Q: A lysine sits on a helix at this site, among acidic and greasy neighbours. The target is an archaeal heavy metal transporter, possibly one domain of it, and the binder is a nanobody, numbered sequentially.

Target: MSVLELSYICIKSFILLIRMVKIEIKTKGMHCTSCEILVKDSLMEAGVDKVEASYKSGIISVDFDENKISKEDIIKIIKLEGYEIE

Starting binder: QVQLQESGGGLVQAGGSLRLSCAASGNFLIILESGWYRQAPGKEREFVASIQRRGGANYADSVKGRFTISRDNAKNTVYLQMNSLKPEDTAVYYCAVEVIERGSDNDLTYYWGQGTQVTVSS

Modelled complex:
Amino acid sequence: MSVLELSYICIKSFILLIRMVKIEIKTKGMHCTSCEILVKDSLMEAGVDKVEASYKSGIISVDFDENKISKEDIIKIIKLEGYEIE
Amino acid sequence: QVQLQESGGGLVQAGGSLRLSCAASGNFLIILESGWYRQAPGKEREFVASIQRRGGANYADSVKGRFTISRDNAKNTVYLQMNSLKPEDTAVYYCAVEVIERGSDNDLTYYWGQGTQVTVSS
């Protein structure tokens, strides 16, 4: 195994680690701070890195690693909590 | 696929206690409902206890006040604390979970463990 091959593997691993993504999802149906807590808990349980949720704006902001969880799975969890995606 | 690993079974004298654990691993997003069932030799499998995602618990009448179900969502593990055990609690105890799997599949899926033997001697 060459030094170039080991360096290439390390570089690919580092690149994968910087694939953190932030998205904002506008929703309907969030009416209280308890709703914020529940949806935050569900997203953290599924493996996202950070969640901010506001029932007043209806916006859920999610930081996540695309290698661990997809945007589609995040939307699935939000719908599980009973919210509509705008 | 989801795999369930039960543990904590064994032999105990009447009046004793055991704590069963069921750890879930695999390709799931969320565990919705988890439960314990048991089957004694020559009998039908029967409900023991269940716990909903948000902490609501149900118990069979025969175990109320003696058994407590709980879950640790961070560890994807459900527990059954069994106190004041009686010989009639002797059975194979099965864990079951209702999950939402990762990906585009929206169907609810149920998985069962292989079971753990609980034997209560008089």

Where do things stand?

A: The starting binder has no reliably modelled pose. Every structure and binding effect here is computed, not measured.

Q: If Leu29Phe and Ile30Lys in CDR1, plus Arg102Leu in CDR3, are the only differences from the start, does predicted binding stay the same?

A: No, it decreases. Neither design settles into a pose, so contacts cannot explain why.

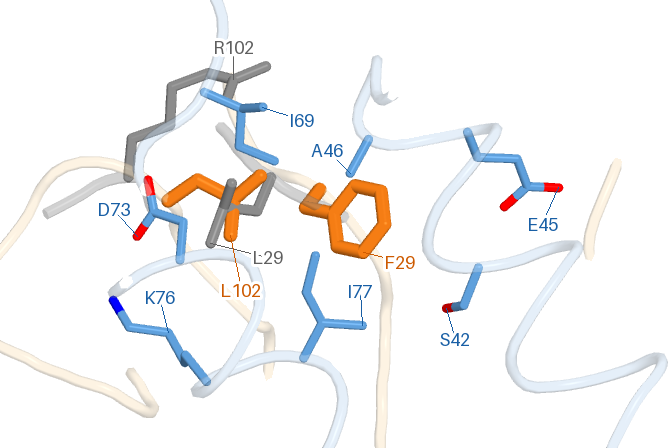
Leu29Phe and Arg102Leu with target Ala46, Ile69 and Ile77, showing old side chains in gray, new in orange and target residues in blue. Only one of the repeated predictions is pictured each time, with dashes for its possible hydrogen bonds; a bond that most other predictions lack is treated as absent in the text.

Q: Does Asn106Pro in CDR3 make a better or worse binder?

A: Neither; predicted binding stays comparable. The proline only grazes the target's Lys76, and the starting design stays.

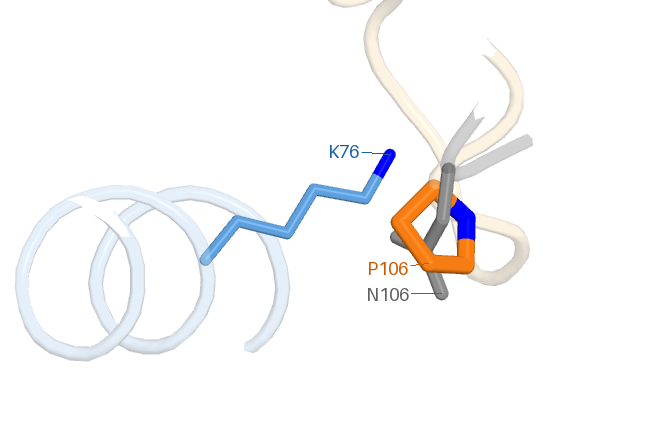
Asn106Pro with target Lys76.

Q: Is binding preserved in the CDR2 mutant Arg53Leu?

A: No, it is predicted to be reduced. A positive charge goes, but with no dependable pose before or after, the cause is unclear.

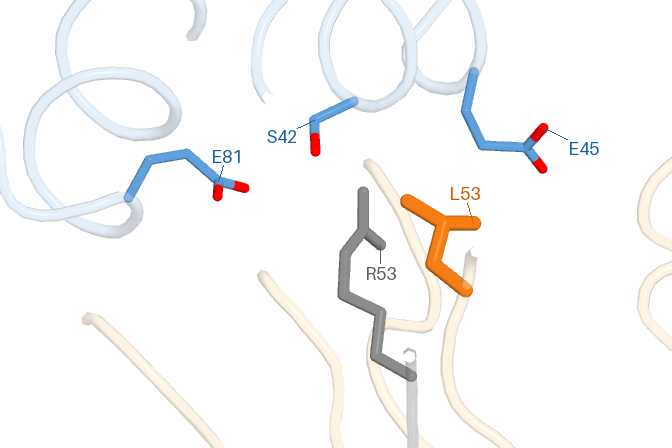
Arg53Leu with target Ser42, Glu45 and Glu81.

Q: Would I regret ordering Asp105Pro in CDR3?

A: Not really; predicted binding is about unchanged. The pose remains unresolved, and the mutation is set aside.

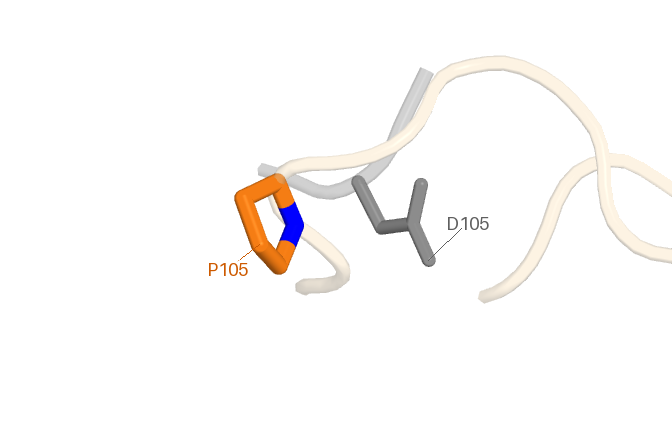
Asp105Pro, with no target residue close enough to draw.

Q: How does Gly103Phe in CDR3 alter the interaction?

A: It is greatly enhanced in the prediction, and a defined pose appears. The phenylalanine lies against the target's loop from Asn67 through Lys68 and Ile69 to Ser70, while its backbone hydrogen-bonds to Asp73. The ring probably supplies an anchoring surface that glycine lacks. This becomes the current lead.

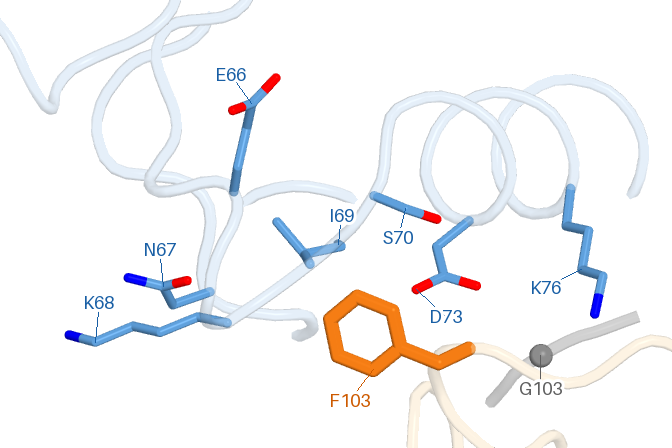
Gly103Phe with target Asn67, Lys68, Ile69, Ser70 and Asp73.

Q: With Glu101Lys in CDR3 as the only difference from the current lead, does binding stay the same?

A: No, predicted binding falls sharply and the pose becomes uncertain. The glutamate only brushes the target's Asp73 and Lys76, but a positive charge near Lys76 may be repelled.

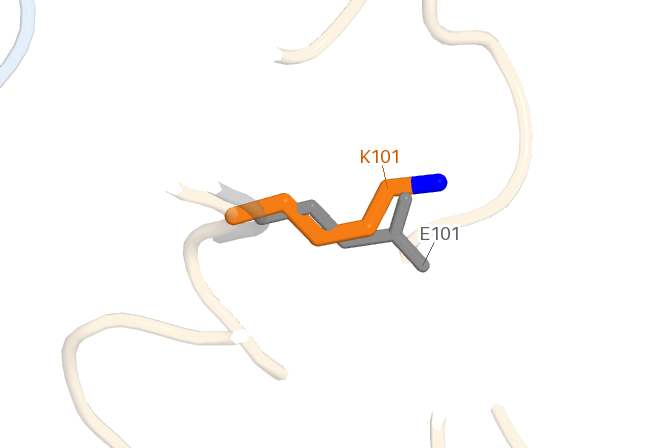
Glu101Lys laid onto the earlier design's pose, with no target residue close enough to draw.

Q: Is the binder better or worse with Asn106Thr?

A: Neither, by prediction. A glancing contact with the target's Lys76 becomes a backbone hydrogen bond, without evident benefit. Asn106 stays.

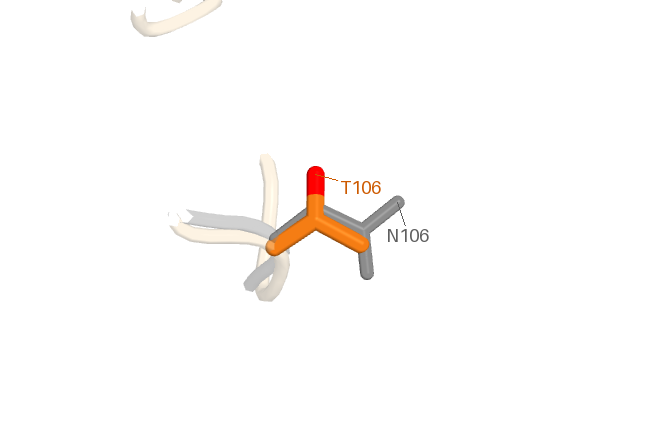
Asn106Thr, with no target residue close enough to draw.

Q: Is binding preserved with Arg54His in CDR2, Phe103Tyr and Asn106Asp together?

A: No, predicted binding is greatly reduced, with no reliable pose. In the current lead, Arg54 rests on the target's Leu38, hydrogen-bonds to Ser42 and forms a salt bridge with Glu81. Shorter, mostly neutral histidine may replace it poorly, but the ring at 103 and the charge at 106 change too, so blame cannot be assigned.

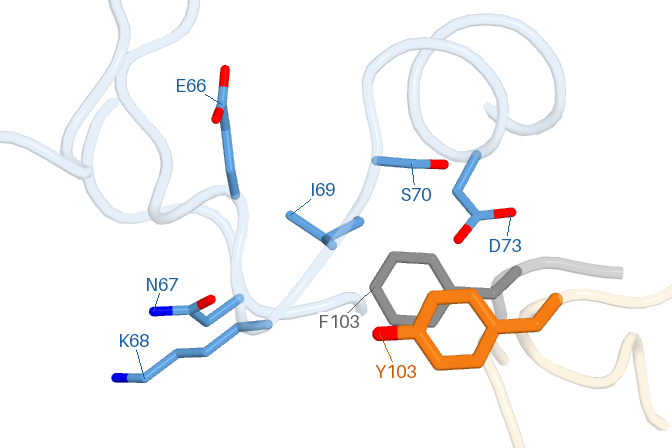
Phe103Tyr with target Asn67, Lys68, Ile69, Ser70 and Asp73.

Q: Would I regret ordering Leu29Met, Arg54Lys and Phe103Asp together?

A: Probably; predicted binding gets much worse, and the pose dissolves. Leu29 normally nestles against the target's Ala46, Ile69, Asp73 and Ile77. Methionine and lysine are conservative swaps, whereas aspartate replaces a ring with a negative charge near the target's Asp73. That makes it a suspect, though it is not isolated.

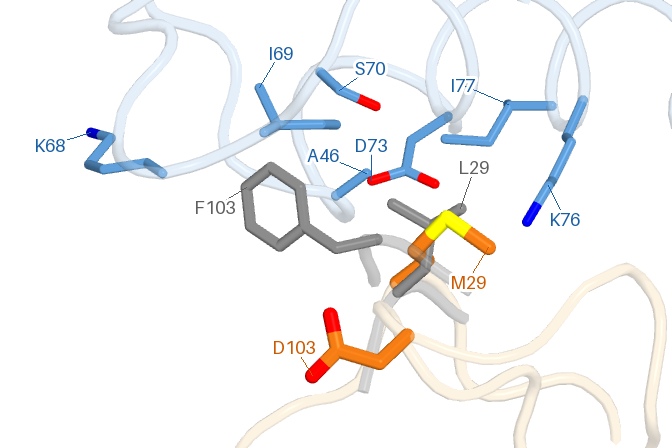
Leu29Met and Phe103Asp with target Ala46, Ile69, Asp73 and Ile77.

Q: How does Ile100Asp in CDR3 alter the interaction?

A: The predicted interaction is greatly diminished, leaving no trustworthy pose. Isoleucine makes only faint contact with the target's Lys76, but Leu80 is nearby, and that greasy setting may disfavor a charge.

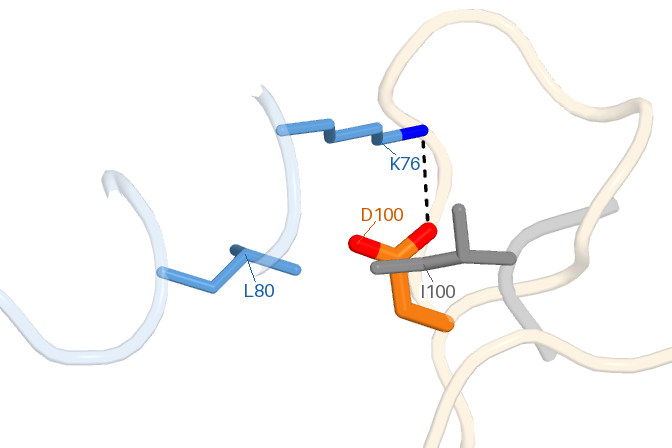
Ile100Asp with target Lys76 and Leu80.

Q: If Val99Ala in CDR3 is the only change, does binding stay the same?

A: No, it is predicted to increase. Neither residue consistently touches the target, so contacts offer no explanation; the smaller side chain may help the loop settle. This mutant becomes the current lead.

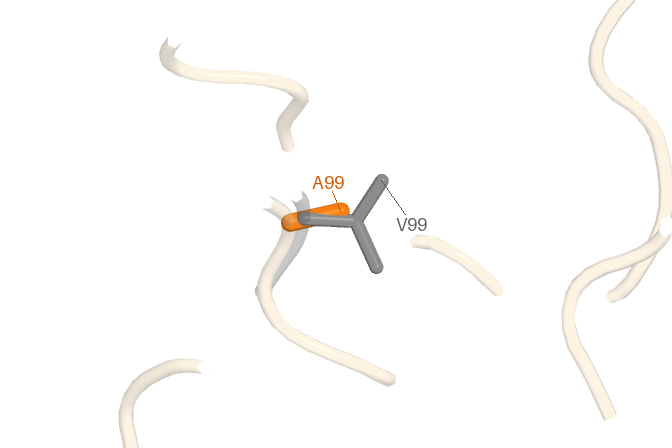
Val99Ala, with no target residue close enough to draw.

Q: Do Ser104Gly, Asp105Pro and Asn106Pro together make a better or worse binder?

A: Neither; the prediction is comparable. Position 104 keeps its backbone hydrogen bond to the target's Lys76, Pro106 packs against that lysine, and the binder's Glu101 gains a backbone bond to it. The extra contacts bring no clear gain, so none of these mutations is kept.

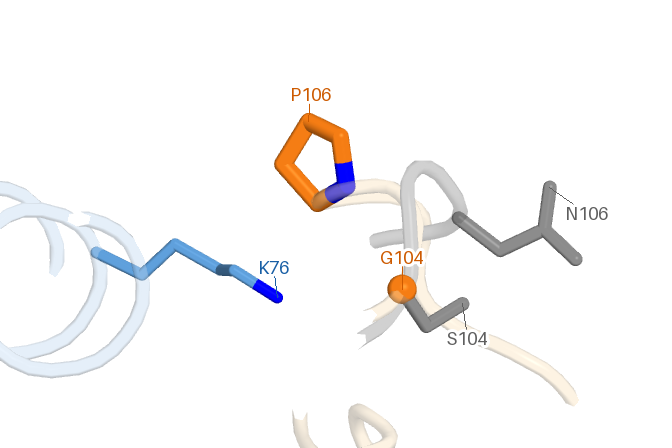
Ser104Gly and Asn106Pro with target Lys76.

Q: Is binding preserved in the Phe103Ile mutant?

A: No, predicted binding drops steeply, and the pose that laid phenylalanine along the target's loop is no longer dependable. Isoleucine is also hydrophobic, so the ring's broad, flat shape seems to matter.

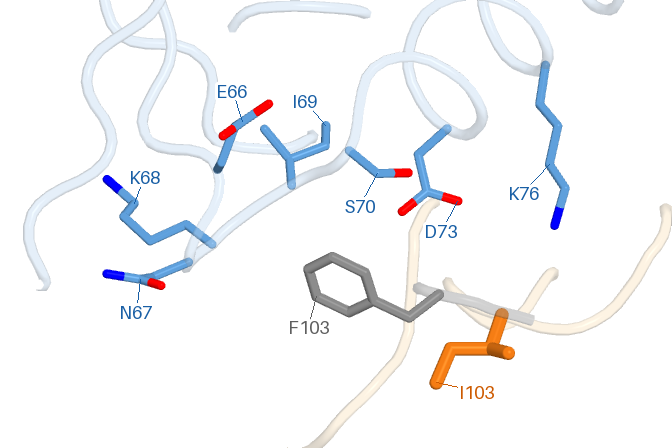
Phe103Ile with target Asn67, Lys68, Ile69, Ser70 and Asp73.

Q: Would I regret ordering Arg53Val, Phe103Asn and Asp105Gln together?

A: Probably; predicted binding is far worse, without a settled pose. The mutant gives up both the ring and Arg53, which hydrogen-bonds to the target's Ser42 and pairs with Glu81. Either loss could matter, while Asp105 only skims the target's Lys76.

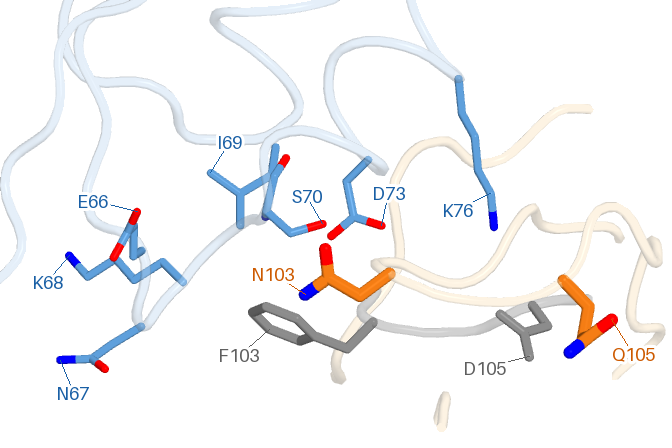
Phe103Asn and Asp105Gln laid onto the earlier design's pose, with target Ile69, Asp73 and Lys76.

Q: How do Leu32Lys in CDR1, Ile100Leu and Asp105Pro together alter the interaction?

A: They enhance it in the prediction. Lys32 rests on the target's Leu80 as leucine does, Leu100 now packs against Lys76 and Leu80, and Pro105 has no lasting contact. The binder's Ile30 also gains packing on Ile77, its Leu108 on Leu80, and its Glu101 a backbone bond to Lys76. Fuller coverage of this helix plausibly helps, though no single mutation can take credit. All three enter the current lead.

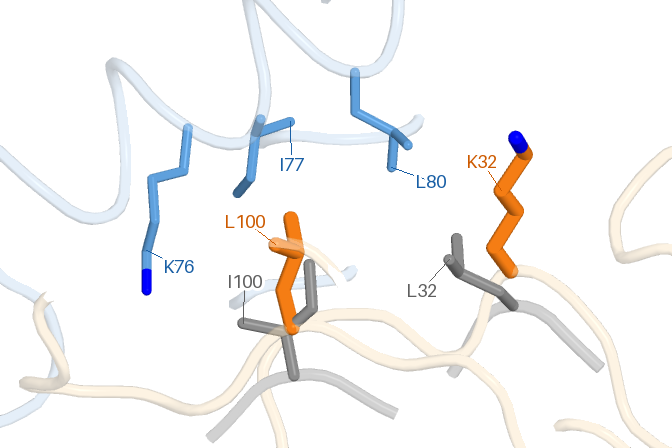
Ile100Leu and Leu32Lys with target Lys76, Ile77 and Leu80.

Q: If Asn106Pro is the only difference from this lead, does binding stay the same?

A: No, predicted binding decreases sharply. Asn106 now has a backbone hydrogen bond to the target's Lys76, which proline trades for packing. The binder's Leu29 gains contact with Lys76, but its Leu108 leaves Leu80. Proline is tolerated in the earlier backgrounds, so its rigidity may conflict with this particular loop arrangement.

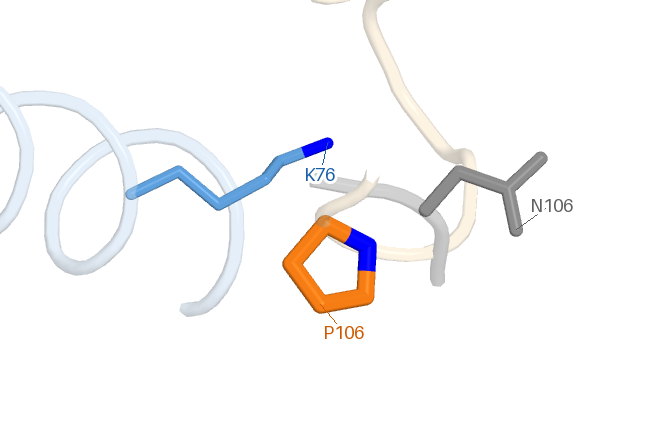
Asn106Pro with target Lys76.

Q: Does Asp107Lys in CDR3 make a better or worse binder?

A: A much worse one, by prediction. The aspartate's light contact with the target's Lys76 disappears, along with the binder's Asn106 backbone bond to it and Arg53 salt bridge to Glu81. Repulsion between lysines may shift the fit.

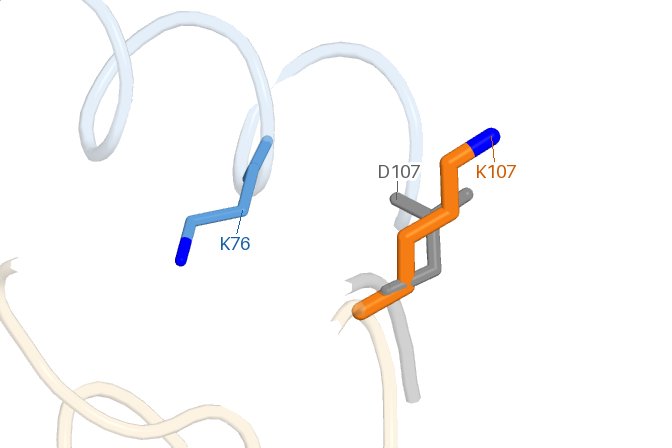
Asp107Lys with target Lys76.

Q: Is binding preserved with Arg54His, Phe103Tyr and Ser104Gly together?

A: No, predicted binding is reduced. His54 hydrogen-bonds to the target's Ser42 and Glu81, but both CDR2 salt bridges to Glu81 go. Tyr103 keeps the target's Ser70 and Asp73 while losing Lys68 and Ile69, and Gly104 retains the backbone bond to Lys76. Elsewhere, the binder's Leu29 and Pro105 gain contact with Lys76, its Asn106 loses its bond there, and its Ile30 leaves Leu80. Poorer charge pairing and ring packing may both contribute.

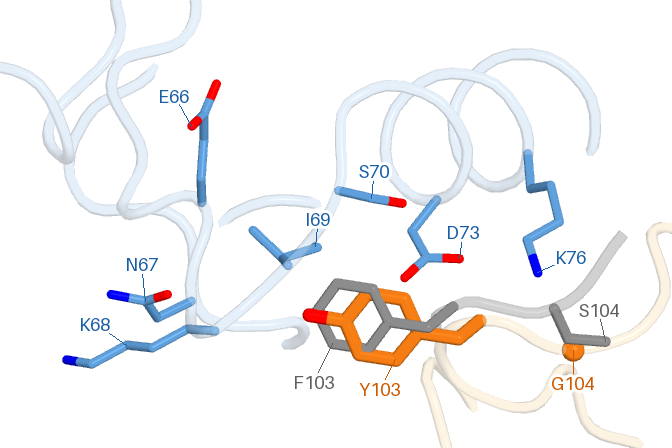
Phe103Tyr and Ser104Gly with target Lys68, Ile69, Ser70, Asp73 and Lys76.

Q: Which design comes out best?

A: The one carrying Leu32Lys, Val99Ala, Ile100Leu, Gly103Phe and Asp105Pro. It has a confidently modelled interface and is predicted to bind far better than the start.

Final binder: QVQLQESGGGLVQAGGSLRLSCAASGNFLIIKESGWYRQAPGKEREFVASIQRRGGANYADSVKGRFTISRDNAKNTVYLQMNSLKPEDTAVYYCAVEALERFSPNDLTYYWGQGTQVTVSS

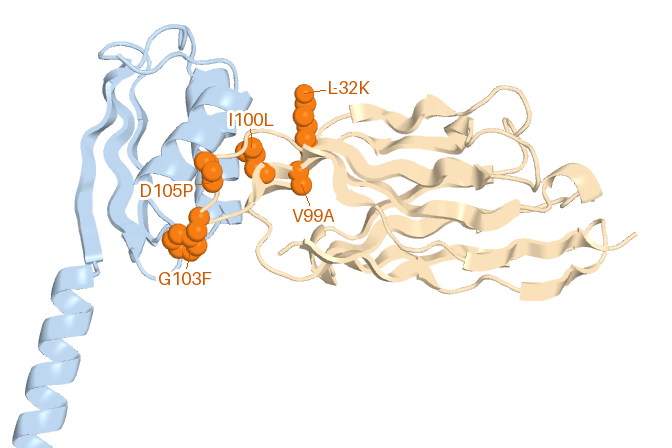
The whole final complex, with the target pale blue, the binder pale orange and side chains that differ from the start as orange spheres.

Q: What does this target want from a binder?

A: The predictions favor phenylalanine at binder position 103, lying along the target's Lys68, Ile69 and Ser70 with a backbone bond to Asp73. Beside it, the binder's Arg102 hydrogen-bonds to the backbone of Ala46 and Lys68.

They favor greasy side chains at binder positions 29, 30, 100 and 108, which together cover the target's Ile69, Ile77 and Leu80, and a small alanine at 99. Arginines at 53 and 54 suit the polar, acidic patch formed by the target's Ser42, Glu45 and Glu81.

The target's Lys76 is held by backbone hydrogen bonds from binder positions 101, 104 and 106, and the predictions favor keeping Glu101 and Asp107 near it. They disfavor lysine at either of those acidic positions, aspartate at 100, isoleucine in place of the ring at 103, and proline at 106 in the final loop.